Antibody Fv variants against lactoylglutathione lyase

Target, lactoylglutathione lyase from the pseudomallei group: MRLLHTMLRVGDLDRSIKFYTELLGMKLLRRQDYPDGKFTLAFVGYGDERDHTVIELTHNWDTKSYELGTGFGHLALEVEDAYKACEQIKAQGGKVTREAGPMKHGTTVIAFVEDPDGYKIEFIQRNAH

Starting Fv, numbered sequentially along each chain: VH: QVQLVQSGAEVKKPGASVKVSCKASGYTFLESRINWVRQAPGQGLEWMGDIIIELGMTQYDKKFQGRVTMTRDTSISTAYMELSRLRSDDTAVYYCARDEFSFRTAEGRDVWGQGTTVTVSS VL: DIQMTQSPSFLSASVGDRVTITCRASQGVYPLLAWYQQKPEKAPKRLIYAAYELQSGVPSRFSGSGSGTEFTLTISSLQPEDFATYYCQQYYKAPFTFGQGTKLEIK

The predicted pose of the binder on its target:
């Protein structure tokens, strides 16, 4: 078995594609309208779907926002520079919910941000060494 | 190995219909999207619509909505494009072109049929 | 609908030249942009997909670049077999529109 993707419902597909591609450096791999079901799917990721786990962005045409509840935690992304990633998020009007800095009692630098729909994303900075 | 072979040239009168076939050989017809693209004499390429073979799901350019029907028969690996109420400006070469639909469509496989010339004249 | 505008419409160049063809979309389509080559009396052939990914079997002298609404096909050293018409196509949102084409002639 392997994990193919995780799915996030989004209120504005182009906005979410822009966030994951321009700010987080992913590529838009495919995009398809499904008129019978009134939804569009987009797949974003850092590599080919055949051997990389990706994110499915699902836009239901009649829905502009979602209540996320309390059960979703976050997705985690490895980053080269969590401080710079947070600066870029803020510069684009995004939300940083925990500023970049070392973990309590550790050296690993982490941060938390939100995507345009409020899905939490943890940045974990890659070891320099 | 992967080929799309289209039906032969057609001459039609205005108001008639034409149905062009596109037979796939090789494998993975079910994982395919078949695009239909036409090219009038001396003109550029014009996307008409597509069909996702497994789902039978179609989408058409609004220019052709109401005149075009795209179908498939998975038992013989064949896609069809039917254009009704033909006009002289429908004279063109009609191509079918395949890409892989699912998460495998990001690869580099591009396959086109040889084209079908449809001439609409009185 | 997303409109695709190519420039130039016609280009004359010599073997060995570096050739650049541009394509502008009326809205963002990056990276779902392809480039095609079509020779007379032949079906089109895809050269580039995903804006910059070289189709298998296509010579490395072809390259794609761009982002957002602006895209470029470059031929680094023109060969006699590159005489053709070139099209861009967005496949971001249906209808998957083509540019009007660029006819490349050898001087």

Nothing here was measured in an experiment; all structures and binding effects were computational predictions.

Step 1. Heavy Arg33→His + light Leu32→Tyr. Heavy Arg33, in CDR-H1, had hydrogen-bonded to target Gln32, and light Leu32, in CDR-L1, had rested against target Leu28. After these mutations, the binder showed a predicted loss in affinity relative to the starting design, which remained the running best. The variant could not be placed reliably on the target. Histidine may have been too short for the hydrogen bond, or tyrosine too bulky for the leucine's space, but the two effects were not separated.

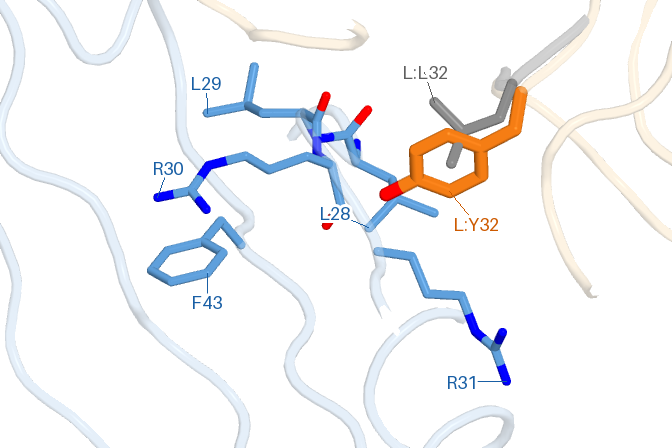
Light Leu32→Tyr, overlaid on the earlier pose near target Leu28, Arg30 and Arg31, with the old side chain gray, the new one orange and target residues blue. Each close-up shows one of several predicted models, with close polar atoms joined by dashes; only those that persist from model to model count as bonds in the text.

Step 2. Heavy Met57→Leu + heavy Phe101→Ile. The methionine, in CDR-H2, had lain against target Tyr34 and Pro35, and the phenylalanine, in CDR-H3, against target Gln32 and Tyr34. The pair made for a worse predicted binder and was dropped. No dependable model of the complex emerged. Both replacements were still hydrophobic, which suggested that shape mattered at one or both sites: branched side chains reproduce neither methionine's flexible reach nor a flat ring.

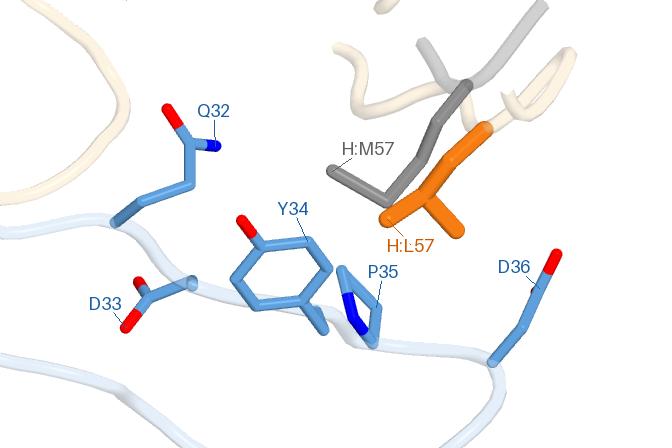
Heavy Met57→Leu beside target Tyr34, Pro35 and Asp36.

Step 3. Heavy Phe103→Arg + heavy Arg109→Met, both in CDR-H3. The phenylalanine had leaned on target Glu49 and Arg50, while heavy Arg109 had made no lasting target contact. With these mutations, the binder was predicted to bind far more tightly, and it became the running best. Heavy Arg103 only grazed target Arg30 and Glu49, and heavy Met109 stayed off the target. The new contacts lay between them: heavy Thr105 settled against target Leu29, while heavy Ala106 formed a backbone-to-backbone hydrogen bond with that leucine and met target Arg30. The loop probably sat better along the target strand, though neither mutation could be credited alone.

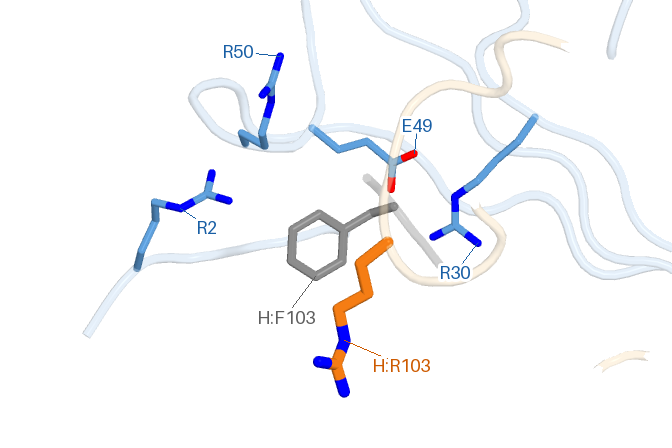
Heavy Phe103→Arg near target Arg30, Glu49 and Arg50.

Step 4. Light Tyr92→Trp. This CDR-L3 tyrosine had hydrogen-bonded to target Asp14, lain against target Leu28 and Arg31, and made a backbone hydrogen bond to that arginine. The computed effect on binding was unfavorable, and tyrosine was retained. Tryptophan kept the packing and the backbone bond and also reached target Ile17. However, the bond to target Asp14 disappeared, and light Lys93 came off target Arg31. Extra nonpolar surface apparently did not repay the loss of a hydroxyl paired with a carboxylate.

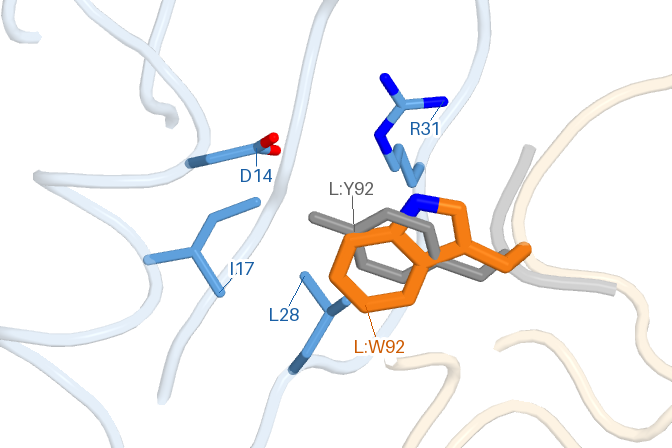
Light Tyr92→Trp among target Asp14, Ile17, Leu28 and Arg31.

Step 5. Heavy Arg33→Lys + heavy Gln59→Ile. The arginine had hydrogen-bonded to target Gln32, and heavy Gln59, in CDR-H2, had only brushed target Gln32 and Asp33. The variant's predicted grip was tighter than before, and both mutations were carried forward. Lysine preserved the hydrogen bond, and isoleucine fitted against target Asp33 and Pro35. Heavy Met57 also gained contact with target Asp36, and light Pro31 with target Lys27. A nonpolar side chain against the target's proline ring was a plausible source of the gain, but it was not tested without the lysine.

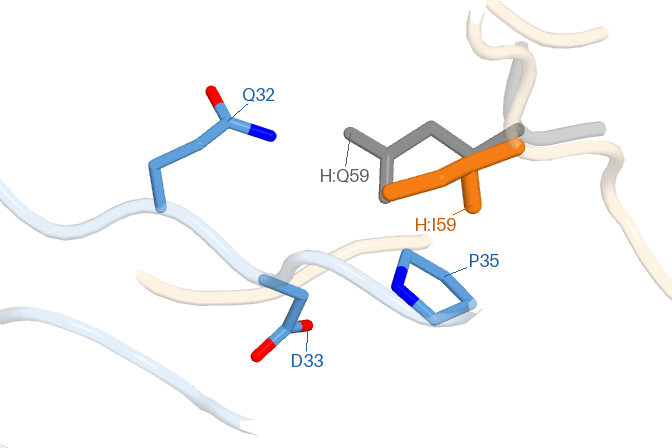
Heavy Gln59→Ile beside target Gln32, Asp33 and Pro35.

Step 6. Heavy Phe101→His + heavy Arg103→Glu. In the running best, the phenylalanine had contacted target Gln32 and the arginine target Leu4. After the mutations, computed affinity fell, and neither was kept. Histidine made only marginal contact with target Arg30 and Gln32, as did glutamate with target Arg30 and Glu49. The contacts just gained by heavy Met57 and light Pro31 were lost. The smaller, more polar ring may have packed less well, or the new acid may have been repelled by target Glu49.

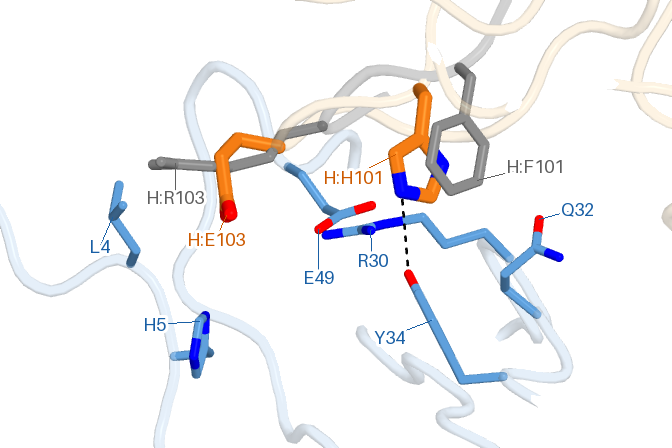
Heavy Phe101→His + heavy Arg103→Glu near target Leu4, Arg30, Gln32 and Glu49.

Step 7. Light Tyr92→Asn + light Lys93→Ile. The tyrosine had held its two hydrogen bonds and touched target Ile17, Leu28 and Arg31. The lysine had lain against target Arg31 despite their shared positive charge. Against the target, these mutations made for a far worse predicted binder and were discarded. The model gave no trustworthy placement. Loss of the tyrosine's ring and reach probably outweighed any relief of charge repulsion, although the lysine's packing may also have mattered.

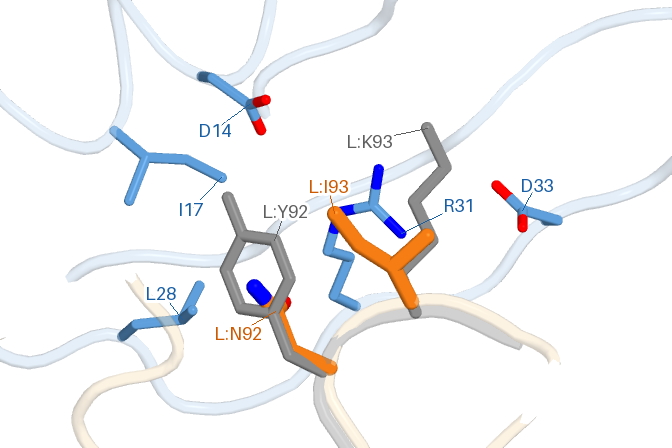
Light Tyr92→Asn + light Lys93→Ile, overlaid on the earlier pose near target Asp14, Leu28 and Arg31.

Step 8. Heavy Leu55→Val + heavy Ala106→Glu. The leucine, in CDR-H2, had touched target Tyr34, and the alanine had bonded to the backbone of target Leu29 and contacted target Arg30. With this pair, the binder appeared in the model to bind less tightly, so the running best stood. Glutamate kept the alanine's contacts and added a hydrogen bond to the backbone of target Arg31. Valine had no consistent contact, and heavy Met57 lost target Asp36. Valine was probably too short to reach the target's tyrosine, though a cost from the glutamate could not be excluded.

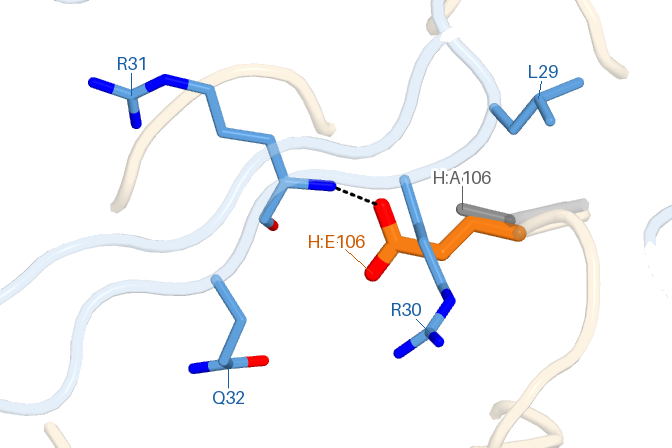
Heavy Ala106→Glu alongside target Leu29, Arg30 and Arg31.

Step 9. Heavy Ile59→Leu. The isoleucine had packed against target Asp33 and Pro35. The swap was predicted to be unfavorable for binding, and isoleucine stayed. Leucine retained only the proline contact. Because the two side chains are isomers, the result pointed to shape: branching next to the backbone seemed to let isoleucine cover both target residues.

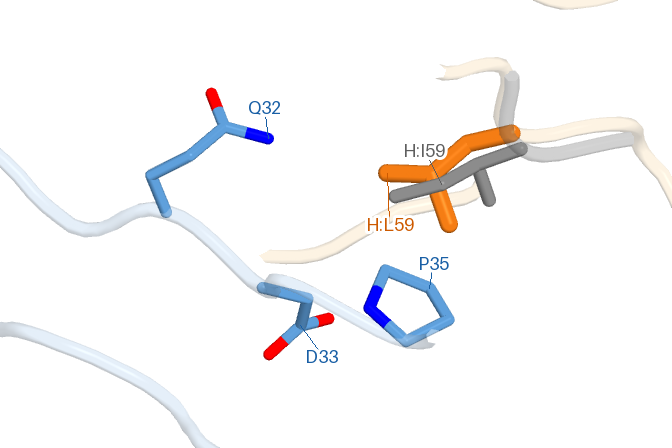
Heavy Ile59→Leu beside target Gln32, Asp33 and Pro35.

Step 10. Light Leu32→Trp + light Ala50→Gln. Light Leu32 had rested on target Leu28, and the alanine, in CDR-L2, had scarcely reached target Lys27. The variant's modelled grip was far looser than before, and it was set aside. No reliable binding geometry was found. As with tyrosine in step 1, a large ring at light position 32 may have crowded the interface, but both variants carried a second mutation.

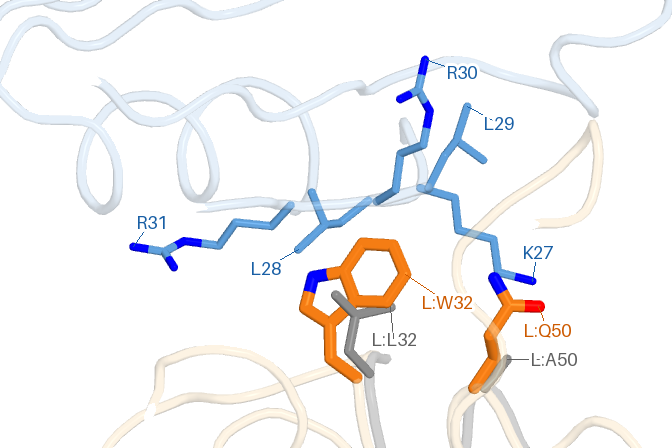
Light Leu32→Trp + light Ala50→Gln, overlaid on the earlier pose along target Lys27 to Arg31.

Step 11. Heavy Ala106→Tyr + light Ala50→Asp. The heavy-chain alanine had paired with the backbone of target Leu29 and touched target Arg30; the light-chain alanine had just brushed target Lys27. After these mutations, the binder lost predicted affinity relative to the running best, and both were dropped. Aspartate packed against target Lys27 and formed a salt bridge with it, but tyrosine only skimmed target Leu29 and Arg30, without the backbone bond. Heavy Arg104 left the vicinity of target Arg50, met target Glu49 and approached another positive charge, target Arg2. The bulky ring likely pushed CDR-H3 off the strand, costing more than the salt bridge returned.

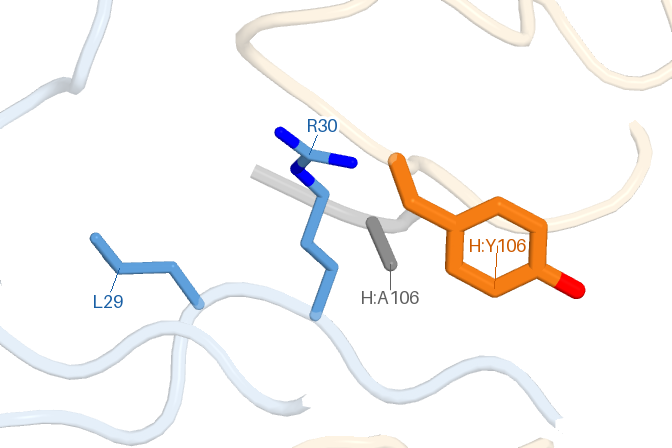
Heavy Ala106→Tyr next to target Leu29 and Arg30.

Step 12. Light Tyr92→Arg. The tyrosine had hydrogen-bonded to target Asp14 and, through its backbone, to target Arg31, while lying against target Ile17, Leu28 and Arg31. This single mutation made for a far worse binder in the prediction and was not kept. The complex could not be modelled with confidence. Arginine might in principle have paired with the aspartate, but it probably lost the aromatic packing and brought another positive charge near target Arg31.

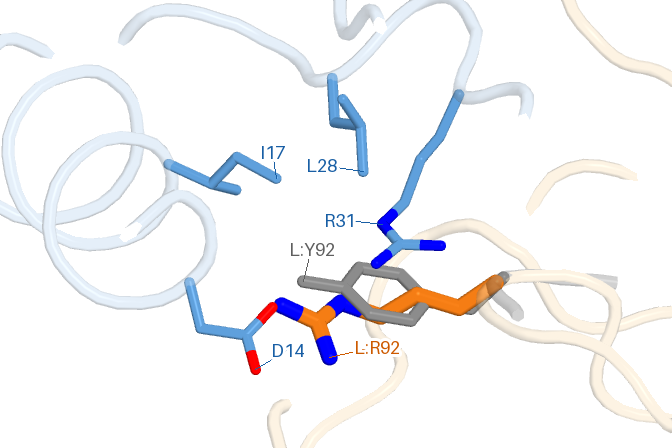
Light Tyr92→Arg, overlaid on the earlier pose among target Asp14, Ile17, Leu28 and Arg31.

Step 13. Heavy Ile59→His + light Leu32→Met. The isoleucine had covered target Asp33 and Pro35, and the leucine target Leu28. With these mutations, the binder was expected to bind far less tightly, and the running best was unchanged. Histidine kept both contacts, and methionine touched target Leu28, Arg30 and Arg31, while light Pro31 lost target Lys27. These contacts did not explain so large a drop.

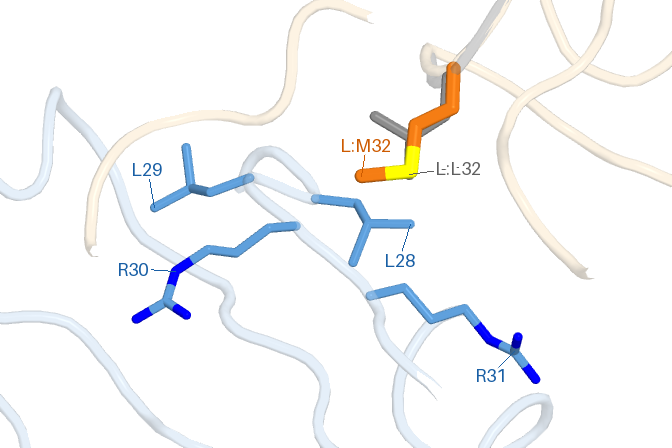
Light Leu32→Met beside target Leu28, Arg30 and Arg31.

Step 14. Light Pro31→Glu. This CDR-L1 proline had sat against target Lys27 and Leu28. The computed effect on binding was favorable, and the variant became the running best. Glutamate traded that packing for a salt bridge with target Lys27. Heavy Arg104 and Thr105 gained backbone hydrogen bonds to target Arg30 and Glu49, respectively, while heavy Glu107 came near the like-charged target Asp48. Light Tyr92 lost its contact with target Ile17 and its backbone bond to target Arg31. Charge pairing with the lysine was the likeliest reason for the gain, perhaps helped by the adjustment in CDR-H3.

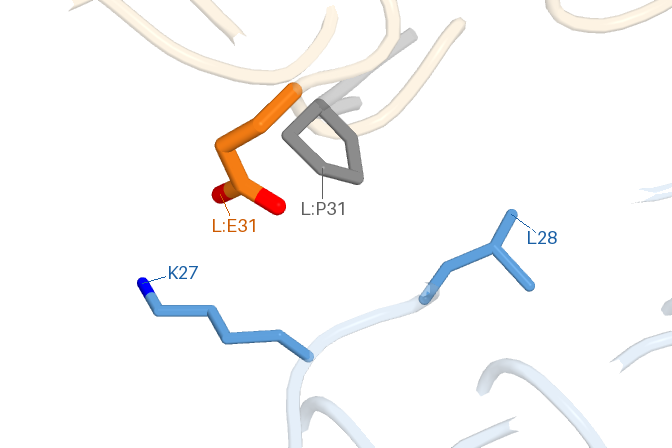
Light Pro31→Glu next to target Lys27 and Leu28.

Step 15. Light Tyr92→Glu. The tyrosine had still bonded to target Asp14 and contacted target Leu28 and Arg31. The variant's predicted grip was looser than before, so tyrosine remained. Glutamate touched target Leu28 and formed a salt bridge with target Arg31, but the bond to target Asp14 was gone, and light Lys93 no longer packed against the arginine. An acid seemed to suit only part of a site that held both charges and a nonpolar patch.

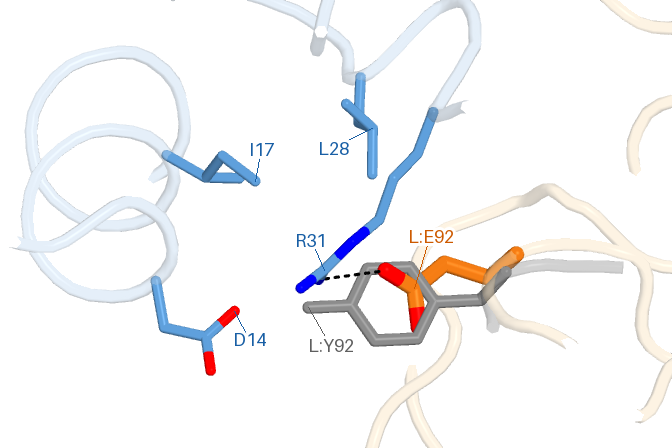
Light Tyr92→Glu among target Asp14, Ile17, Leu28 and Arg31.

Step 16. Light Tyr30→Phe + light Tyr52→Arg. Light Tyr30, in CDR-L1, had lain across target Ile17 and Thr21 on a helix and target Leu28 on a strand. Light Tyr52, in CDR-L2, had grazed target Lys27. After the mutations, the binder showed lower predicted affinity than the running best, and neither was adopted. Phenylalanine kept target Ile17 and Leu28 but exchanged target Thr21 for Lys18. Arginine sat close to target Lys27, and heavy Thr105 lost its backbone bond to target Glu49. Repulsion between the positive charges was a plausible cause, though the missing hydroxyl at light position 30 may have contributed.

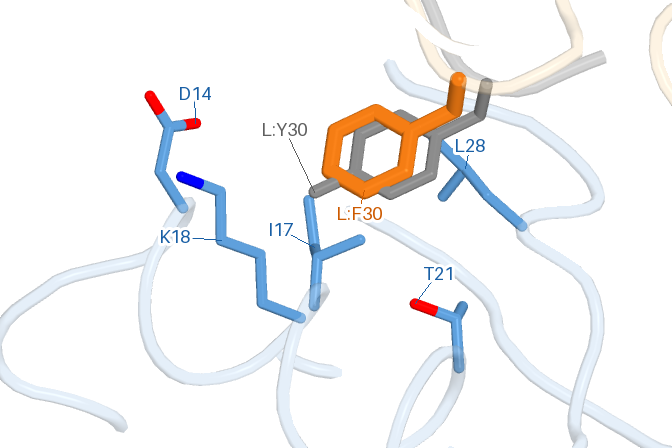
Light Tyr30→Phe near target Ile17, Lys18, Thr21 and Leu28.

The best design overall came from step 14 and was predicted, with a confidently modelled interface, to bind far better than the start. It carried heavy Arg33→Lys + heavy Gln59→Ile + heavy Phe103→Arg + heavy Arg109→Met + light Pro31→Glu.

Final sequence: VH: QVQLVQSGAEVKKPGASVKVSCKASGYTFLESKINWVRQAPGQGLEWMGDIIIELGMTIYDKKFQGRVTMTRDTSISTAYMELSRLRSDDTAVYYCARDEFSRRTAEGMDVWGQGTTVTVSS VL: DIQMTQSPSFLSASVGDRVTITCRASQGVYELLAWYQQKPEKAPKRLIYAAYELQSGVPSRFSGSGSGTEFTLTISSLQPEDFATYYCQQYYKAPFTFGQGTKLEIK

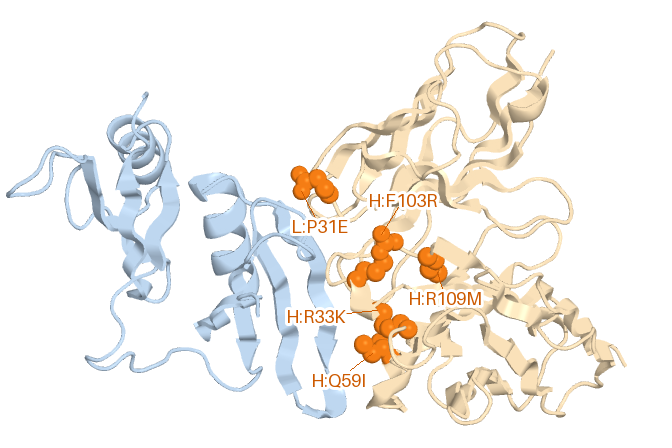
The whole final complex, with the target pale blue, the binder pale orange and side chains that differ from the start as orange spheres.

The predictions favored a binder that followed the target from Lys27 to Asp36 and reached the helix bearing target Asp14, Ile17 and Thr21. On the light chain, that meant an acid at position 31 facing target Lys27, with Tyr30 and Leu32 around target Leu28. It also meant tyrosine at light position 92, offering a ring for packing and a hydroxyl for target Asp14; tryptophan, arginine and glutamate each lowered predicted affinity there.

On the heavy chain, the predictions favored a hydrogen-bond donor such as Lys33 and the ring of Phe101 at target Gln32, with nonpolar Ile52, Leu55, Met57 and Ile59 covering target Gln32 to Asp36. Even leucine did not substitute at heavy position 59. In CDR-H3, they favored Arg103 with Met109, a pair that accompanied backbone bonding between the small heavy Ala106 and target Leu29.

Mutations to avoid, on the weaker evidence of paired changes, included large rings at light 32 or heavy 106, a shorter side chain at heavy 55, and positive charge beside target Lys27. An added salt bridge or hydrogen bond did not ensure better predicted binding when existing contacts were lost along with it.